Mutating a minibinder against a NIPSNAP domain-containing protein

The target is a NIPSNAP domain-containing protein from Actinomycetes.

Target sequence: MIYELREYVAHDHTTDRVHDRFQKATIPLFERHGLELMGFWVDAGDPRRIVYLLRFEDEQAQRRAWEGFQKDPEWKDAKQTSETDGPIVAEMSSRNLLEVPYWPSSDTGGTR

Starting binder sequence: NGKLDFYDEEETEKEMDKIYKKFKGKTYKVEDAYKELRKTKAYKAFVKKNKKELKGKTQSQIDNKFLDPLNEAMGYAVVTLFA

In silico complex, binder last:
């Protein structure tokens, strides 16, 4: 398993458009193309900041899922339509995360 | 063919990998990543080859039209920086 943690910060005036695109296009397309969404949040101290976590079986699955998503005409249309006046996301980050062997903790009688 | 037709694929891959490594795992301004993309020889070759088709397009439209063949031909990780 590999996880990808992504953060988006909207411009002051584009927050609603970023959410609308996620709700109507991005999240449904994640489901279609095998980008498993583990959580989707807004920063409690910054309403412009979205944080979400994806899970993939491995790096190859991650690459293929993103390739399928980005080739989808519905994504291309959603991005172009929402960004007529330029990008609606001001800042981004993306990092890959690996599981640790000690969490969740194993209990008595089991080994992995 | 689904190959790149405006610039060498191996050189394009080198340029895109450099951009990906610059921004992946870091916080970045999206416009800074687009500026790096536009500086590449692959991007400049794309604009030159498609000058007639791109006439009257916005910068955002041109950027997206460049990213399409990268993803379709070779599945470049760099495109995820703009998702």
């Amino acid at each position: 398993m590999i996880y990808e943690l992504r953060e988006y910060v909207a411009h002051d005036h584009t927050t609603d458009r970023v959410h609308d695109r996620f709700q109507k296009a991005t999240i449904p397309l994640f489901e279609r193309h095998g980008l498993e969404l583990m959580g989707f949040w807004v920063d409690a101290g910054d309403p412009r900041r979205i944080v979400y976590l994806l899970r993939f079986e491995d790096e190859q699955a991650q690459r293929r899922a993103w390739e399928g998503f980005q080739k989808d005409p519905e994504w291309k249309d959603a991005k172009q339509t929402s960004e007529t006046d330029g990008p609606i996301v001001a800042e981004m980050s993306s990092r890959n995360l690996l599981e640790v062997p000690y969490w969740p903790s194993s209990d008595t009688g089991g080994t992995r | 063919n689904g190959k790149l037709d405006f610039y060498d694929e191996e050189e394009t891959e080198k340029e895109m990998d450099k951009i990906y490594k610059k921004f992946k795992g870091k916080t970045y301004k999206v416009e800074d990543a687009y500026k790096e993309l536009r500086k590449t020889k692959a991007y400049k070759a794309f604009v030159k080859k498609n000058k007639k088709e791109l006439k009257g397009k916005t910068q955002s439209q041109i950027d997206n039209k460049f990213l399409d063949p990268l993803n379709e031909a070779m599945g470049y990780a760099v495109v995820t920086l703009f998702a």

All structures and effects on binding described here are computed, not measured.

1. Binder M74, in a loop, only grazes target E67. Is the starting binder improved by M74G? Result: It appears so; predicted binding strengthens. G74 makes no lasting contact, but binder Y76 now rests against target R63 and W66, and binder N71 hydrogen-bonds to target Q70. Removing methionine may let these neighbours settle. This design becomes the template, the best so far, on which each round builds until a better one replaces it.

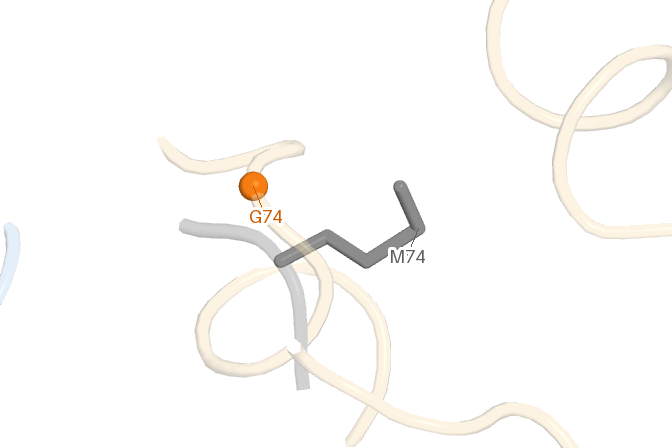
M74G, with the old side chain gray and the new orange; target residues, blue in close-ups, are too distant to appear here. Throughout, dashed lines are the polar contacts of just the one model drawn; the text goes by what most predictions agree on, which may be fewer bonds.

2. Binder Y34 hydrogen-bonds to target K79 and lies against P87, while binder T80 touches target W66 and bonds through its backbone to R6 and Q70. Is binding worse or better with Y34Q+T80D? Result: Worse, as modelled, so the template stays. D80 gains a salt bridge to target R63, but binder positions 34 and 64 both lose their hydrogen bonds to target K79. Either mutation could be responsible.

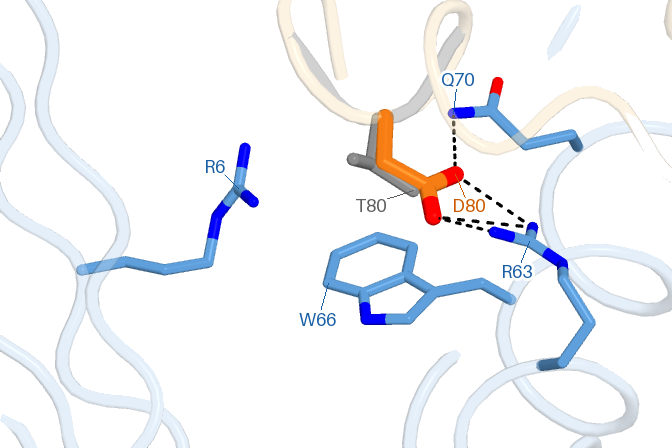
T80D with target R6, R63, W66 and Q70.

3. Binder L81, in helix 5, scarcely reaches target M92. Does L81A render the binder less effective? Result: No; it is predicted to be about equally effective, and the template stands. Alanine makes the same marginal contact, suggesting that leucine's bulk adds little here.

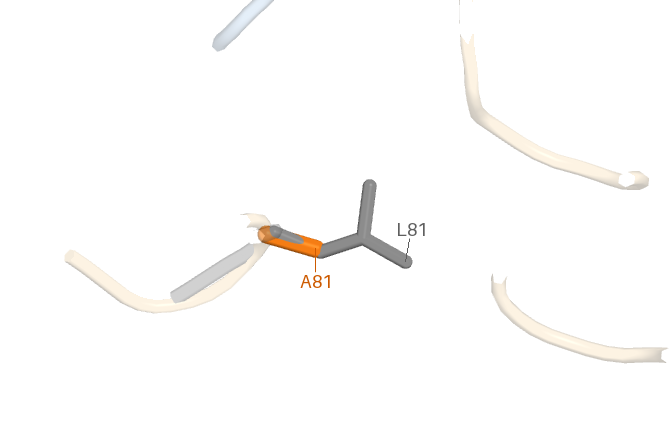
L81A, with no target residue near enough to draw.

4. The binder's last residue, A83, sits against target W66 and makes a backbone hydrogen bond to Y8. Is the binder improved by A83M? Result: It appears not; predicted binding worsens and the mutation is dropped. Methionine keeps both contacts and also reaches target F69, Q70 and W75. The longer side chain may crowd this aromatic site more than it fills it.

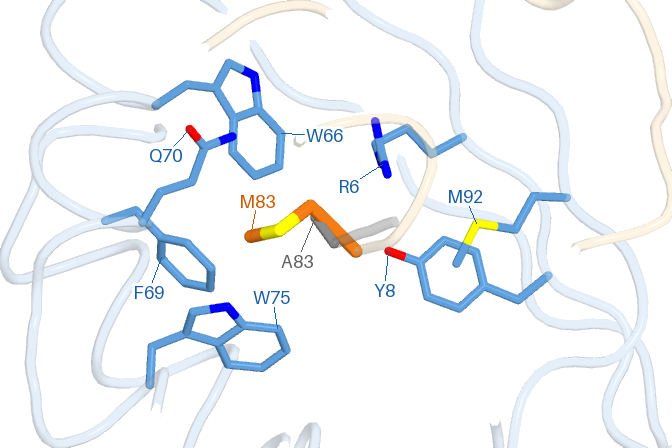
A83M with target Y8, W66, F69, Q70 and W75 among the surrounding residues.

5. Binder K26, in a loop, skims the target strand at M92, S93 and S94. Is binding worse or better with K26Y? Result: Neither; predicted binding is essentially unchanged, and K26 stays. Tyrosine is just as peripheral, which probably explains why trading a charge for a ring matters little.

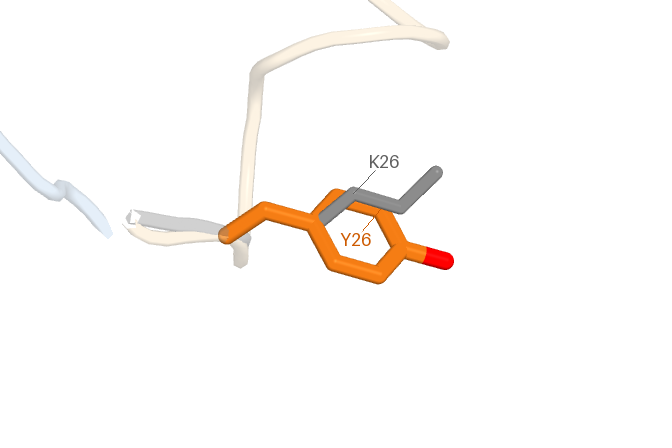
K26Y, with no target residue within drawing range.

6. Binder F23, in helix 1, has no stable target contact, while binder A83 meets target Y8 and W66. Does F23Y+A83N weaken binding? Result: No; computed binding is about the same, and neither mutation is kept. Y23 stays off the interface. N83 retains alanine's contacts and adds target F69 and Q70, so a modest side chain seems to fit without an evident benefit.

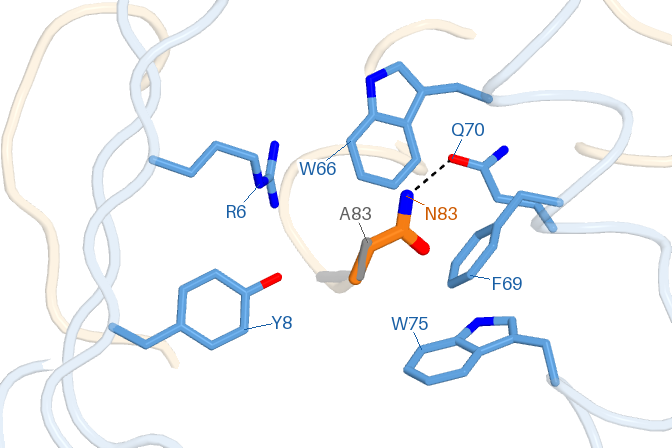
A83N with target R6, Y8, W66, F69, Q70 and W75.

7. Binder Y28 lies against target M92 and pairs with its backbone, while binder E72, in helix 4, only brushes target K71. Is the binder improved by Y28F+E72D? Result: It appears so; predicted binding improves, and both mutations enter the template. F28 preserves tyrosine's contacts, D72 forms a salt bridge with target K71, and the backbone of binder G25 bonds to target R95. The shorter acid may place its charge better, although this round cannot separate the two mutations.

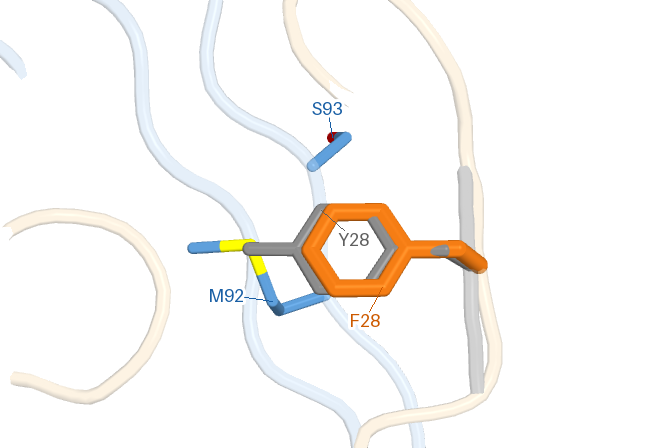
Y28F beside target M92 and S93.

8. Binder K26 skims the target strand, binder D68 touches target K76, and binder N71 contacts target Q70 and K71, hydrogen-bonding to Q70. Is binding worse or better with K26F+D68E+N71Q? Result: Worse, by prediction; all three are discarded. F26 remains peripheral and E68 gains a salt bridge to target K76, but Q71 loses the hydrogen bond. Longer side chains may fit this face of helix 4 poorly.

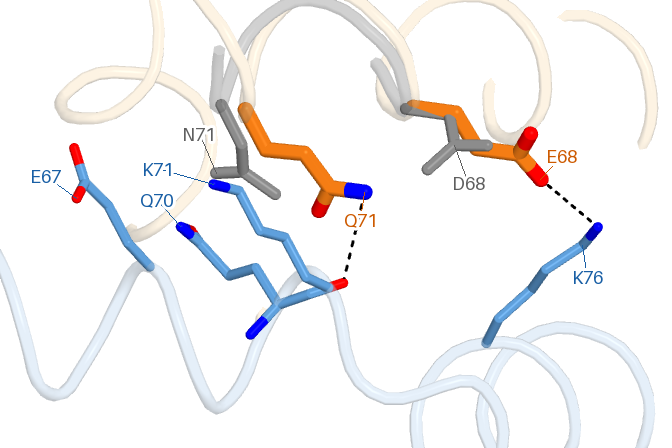
D68E+N71Q with target E67, Q70, K71 and K76.

9. Binder F28 pairs with target M92, and binder D72 forms a salt bridge with target K71. Does F28Y+D72S render the binder less effective? Result: Yes, it is expected to bind less well, and the template is retained. Y28 keeps the same contacts, whereas S72 holds none. Loss of the charge pair is the likelier cause.

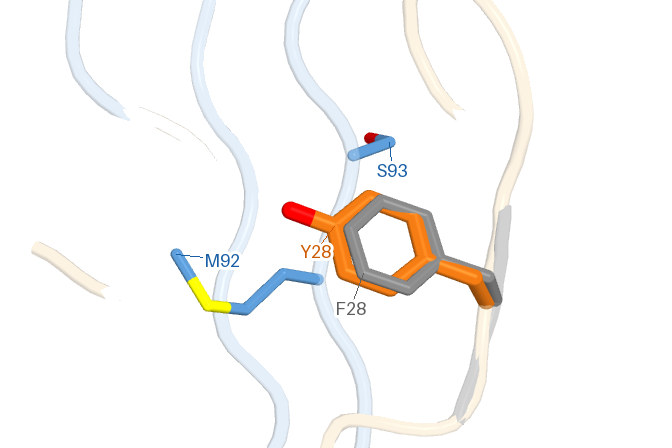
F28Y beside target M92 and S93.

10. Binder Y76, in a loop, leans on target R63 and E67 and bonds through its backbone to Q70. Is the binder improved by Y76D? Result: It appears not; modelled binding worsens, so Y76 stays. Aspartate keeps none of these contacts. It lacks the ring's broad surface and may also be repelled by target E67.

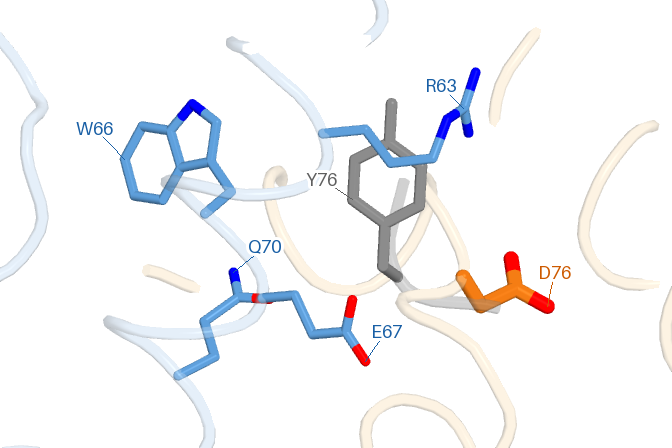
Y76D with target R63, W66, E67 and Q70.

11. Binder Y34, in helix 2, hydrogen-bonds to target K79 and rests on P87. Is binding worse or better with Y34W? Result: Neither; the prediction hardly moves, and the template stands. W34 loses the bond and only grazes target P87, while binder N64 touches target K79 without its former hydrogen bond. Tyrosine's contacts thus seem dispensable, at least when another aromatic replaces it.

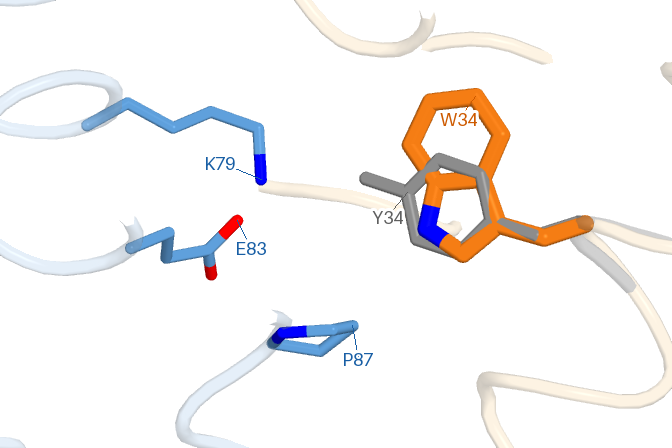
Y34W with target K79, E83 and P87.

12. Binder A83 still meets target Y8 and W66. Does A83R render the binder less effective? Result: Yes, far less effective in the prediction, and it is rejected. Arginine gains a salt bridge to target E4 and a hydrogen bond to Q70, but brings positive charge close to target R6. Binder K24 also loses its own bridge to E4 and its hold on target S94. Bulk, repulsion and competition for E4 plausibly combine.

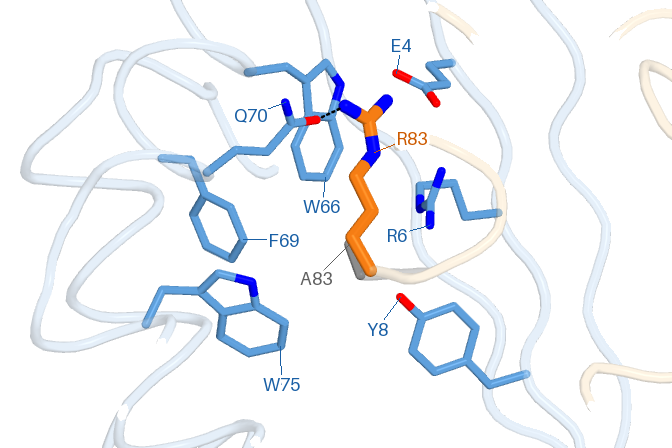
A83R with nearby target residues including E4, R6, Y8, W66 and Q70.

13. Binder G74 has no lasting target contact. Is the binder improved by G74D? Result: It appears not; predicted binding barely changes, and G74 stays. Aspartate forms a salt bridge with target K71 but lies against the like-charged E67, so the effects may cancel. The gain in round 1 evidently does not require glycine itself.

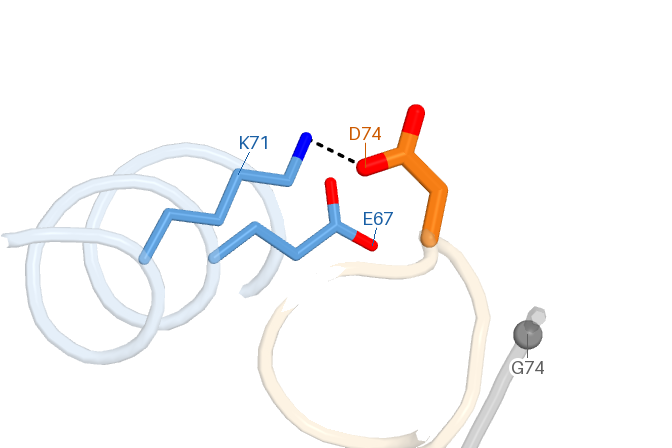
G74D with target E67 and K71, the old binder overlaid on the new pose.

14. Binder K24 forms a salt bridge with target E4, hydrogen-bonds to S94 and N96, and touches R95; binder A83 meets target Y8 and W66. Is binding worse or better with K24T+A83Y? Result: Far worse, as computed; neither is kept. T24 retains only a faint contact with target S94, while Y83 spreads onto target F69, Q70 and W75. Losing lysine's network and crowding the terminal site could both contribute.

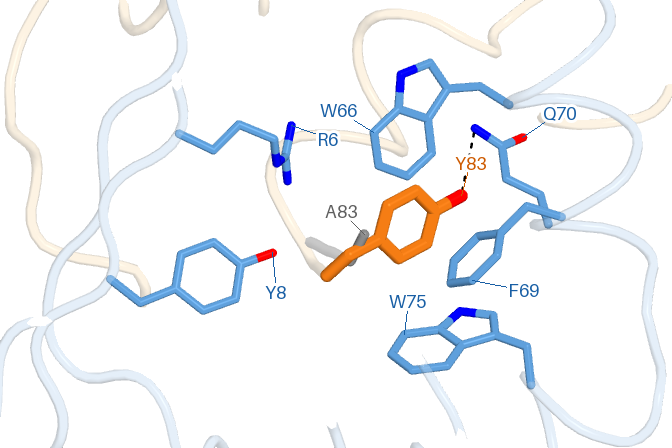
A83Y with target R6, Y8, W66, F69, Q70 and W75.

15. Binder N64 hydrogen-bonds to target K79 and Q80, binder Y76 contacts target R63, E67 and Q70, and binder T80 meets target R6, W66 and Q70. Does N64P+Y76E+T80D weaken binding? Result: Yes, predicted binding falls, and the template stays. P64 and E76 lose steady contact with the target, while D80 keeps threonine's partners. Proline may also distort helix 4, but no single mutation can be blamed.

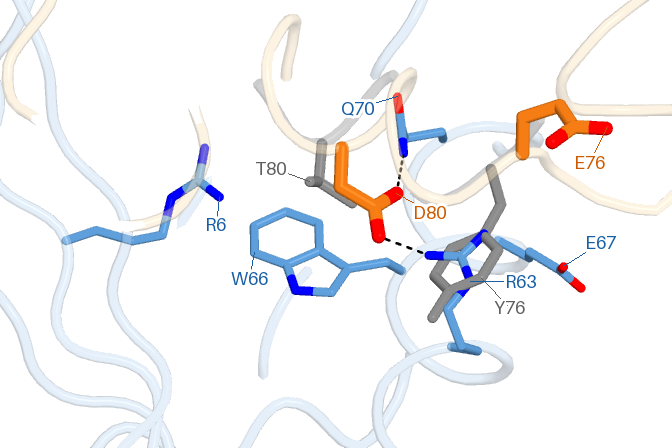
Y76E+T80D with target R6, R63, W66, E67 and Q70.

16. Binder F28 pairs with target M92, and binder V79, in helix 5, touches target Q70. Is the binder improved by F28Y+V79G? Result: It appears not; computed binding is similar, so the template holds. Y28 keeps the pairing, and G79 bonds to target Q70 through its backbone. Unless the mutations offset each other, either ring serves at 28, pointing to position 72 as the main influence in rounds 7 and 9.

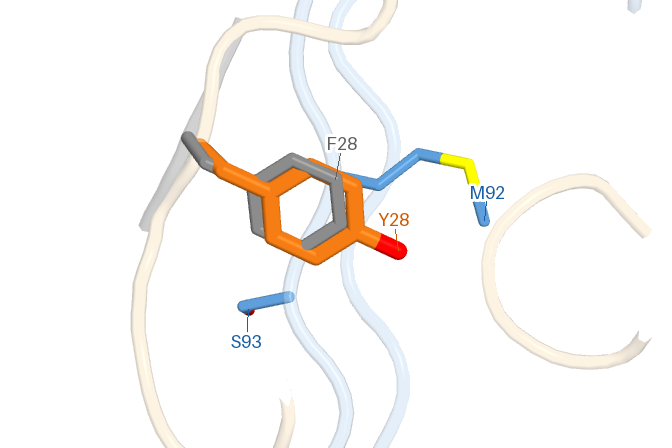
F28Y next to target M92 and S93.

17. Binder D68 touches target K76, binder N71 hydrogen-bonds to target Q70 and touches K71, and binder A77 has no stable contact. Is binding worse or better with D68N+N71A+A77E? Result: Better, by prediction, and all three join the template. N68 still meets target K76, A71 rests on target Q70 without the hydrogen bond, and E77 reaches target R63. An acid near that arginine may help, though no salt bridge appears and the credit cannot be divided.

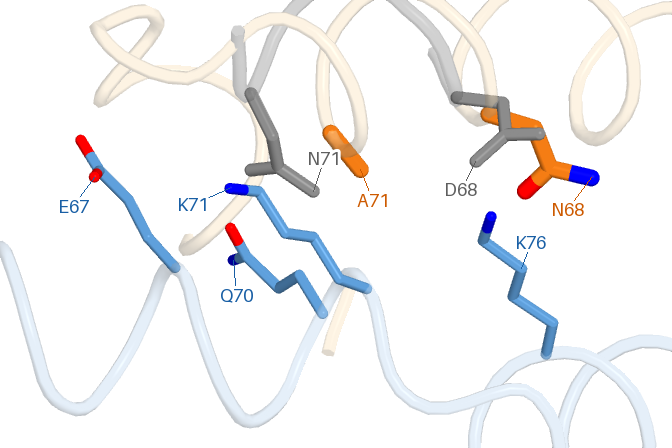
D68N+N71A with target E67, Q70, K71 and K76.

18. Binder V79 lies against target Q70. Does V79L render the binder less effective? Result: No; it is modelled as about equally effective, and V79 stays. Leucine touches the same residue, and its extra carbon apparently finds nothing more to engage.

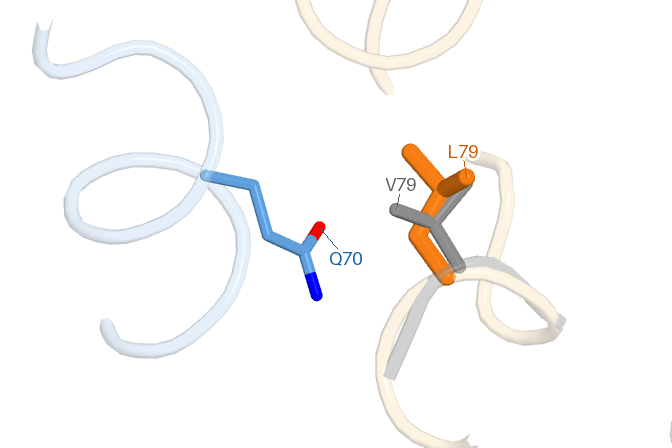
V79L beside target Q70.

19. Binder A71 and V79 both rest on target Q70. Is the binder improved by A71N+V79G? Result: It appears not; predicted binding is much the same, and the template stands. N71 regains its hydrogen bond to target Q70, while G79 almost loses touch. Elsewhere, binder A83 gains a backbone bond to target R21 and binder V30 leaves target P87. These gains and losses may balance.

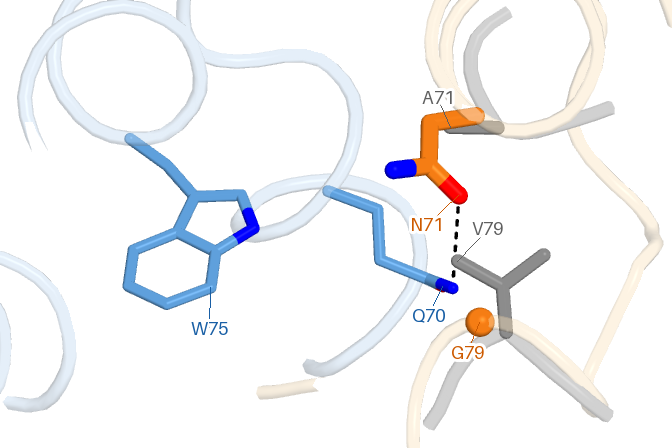
A71N+V79G with target Q70 and W75.

The best design is the template from round 17, carrying Y28F+D68N+N71A+E72D+M74G+A77E. It is predicted to bind far better than the starting binder, and its interface is modelled with confidence.

Final binder sequence: NGKLDFYDEEETEKEMDKIYKKFKGKTFKVEDAYKELRKTKAYKAFVKKNKKELKGKTQSQIDNKFLNPLADAGGYEVVTLFA

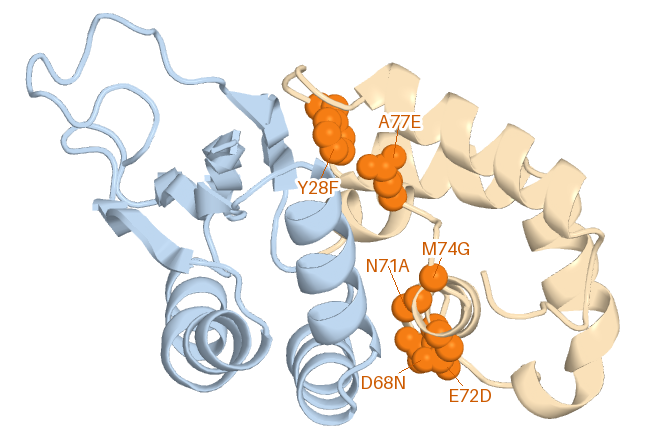
The final complex, with the target pale blue, the binder pale orange and side chains that differ from the start as orange spheres.

The predictions favor a binder that holds both a target strand and the neighbouring helices. Binder G25, F28 and V30 pair backbone to backbone with target S94, M92 and A90. Either phenylalanine or tyrosine seems to suit position 28, while G25 and the closely packed V30 remain untested. Lysine at binder position 24 links target E4, S94 and N96, and both of the largest predicted losses involve disrupting it.

Along the helices, the favored pattern is a short acid at binder position 72, which pairs with target K71 or, in the final model, K76. It goes with glycine or aspartate in place of methionine at 74, tyrosine at 76 and an aromatic at 34. Binder N68, A71 and E77 are favored as a set. Binder T80 and A83 rest on target W66 and bond through their backbones to R6 and Y8, and position 83 is best kept small. Binder positions 26, 79 and 81 appear tolerant.

The predictions disfavor bulky or positively charged residues at binder position 83 and an acid at 76. Proline at 64 and aspartate at 80 are suspect, though each is seen only alongside other mutations. An added contact or salt bridge does not by itself improve predicted binding, particularly when it comes with a nearby like charge or displaces an existing partner.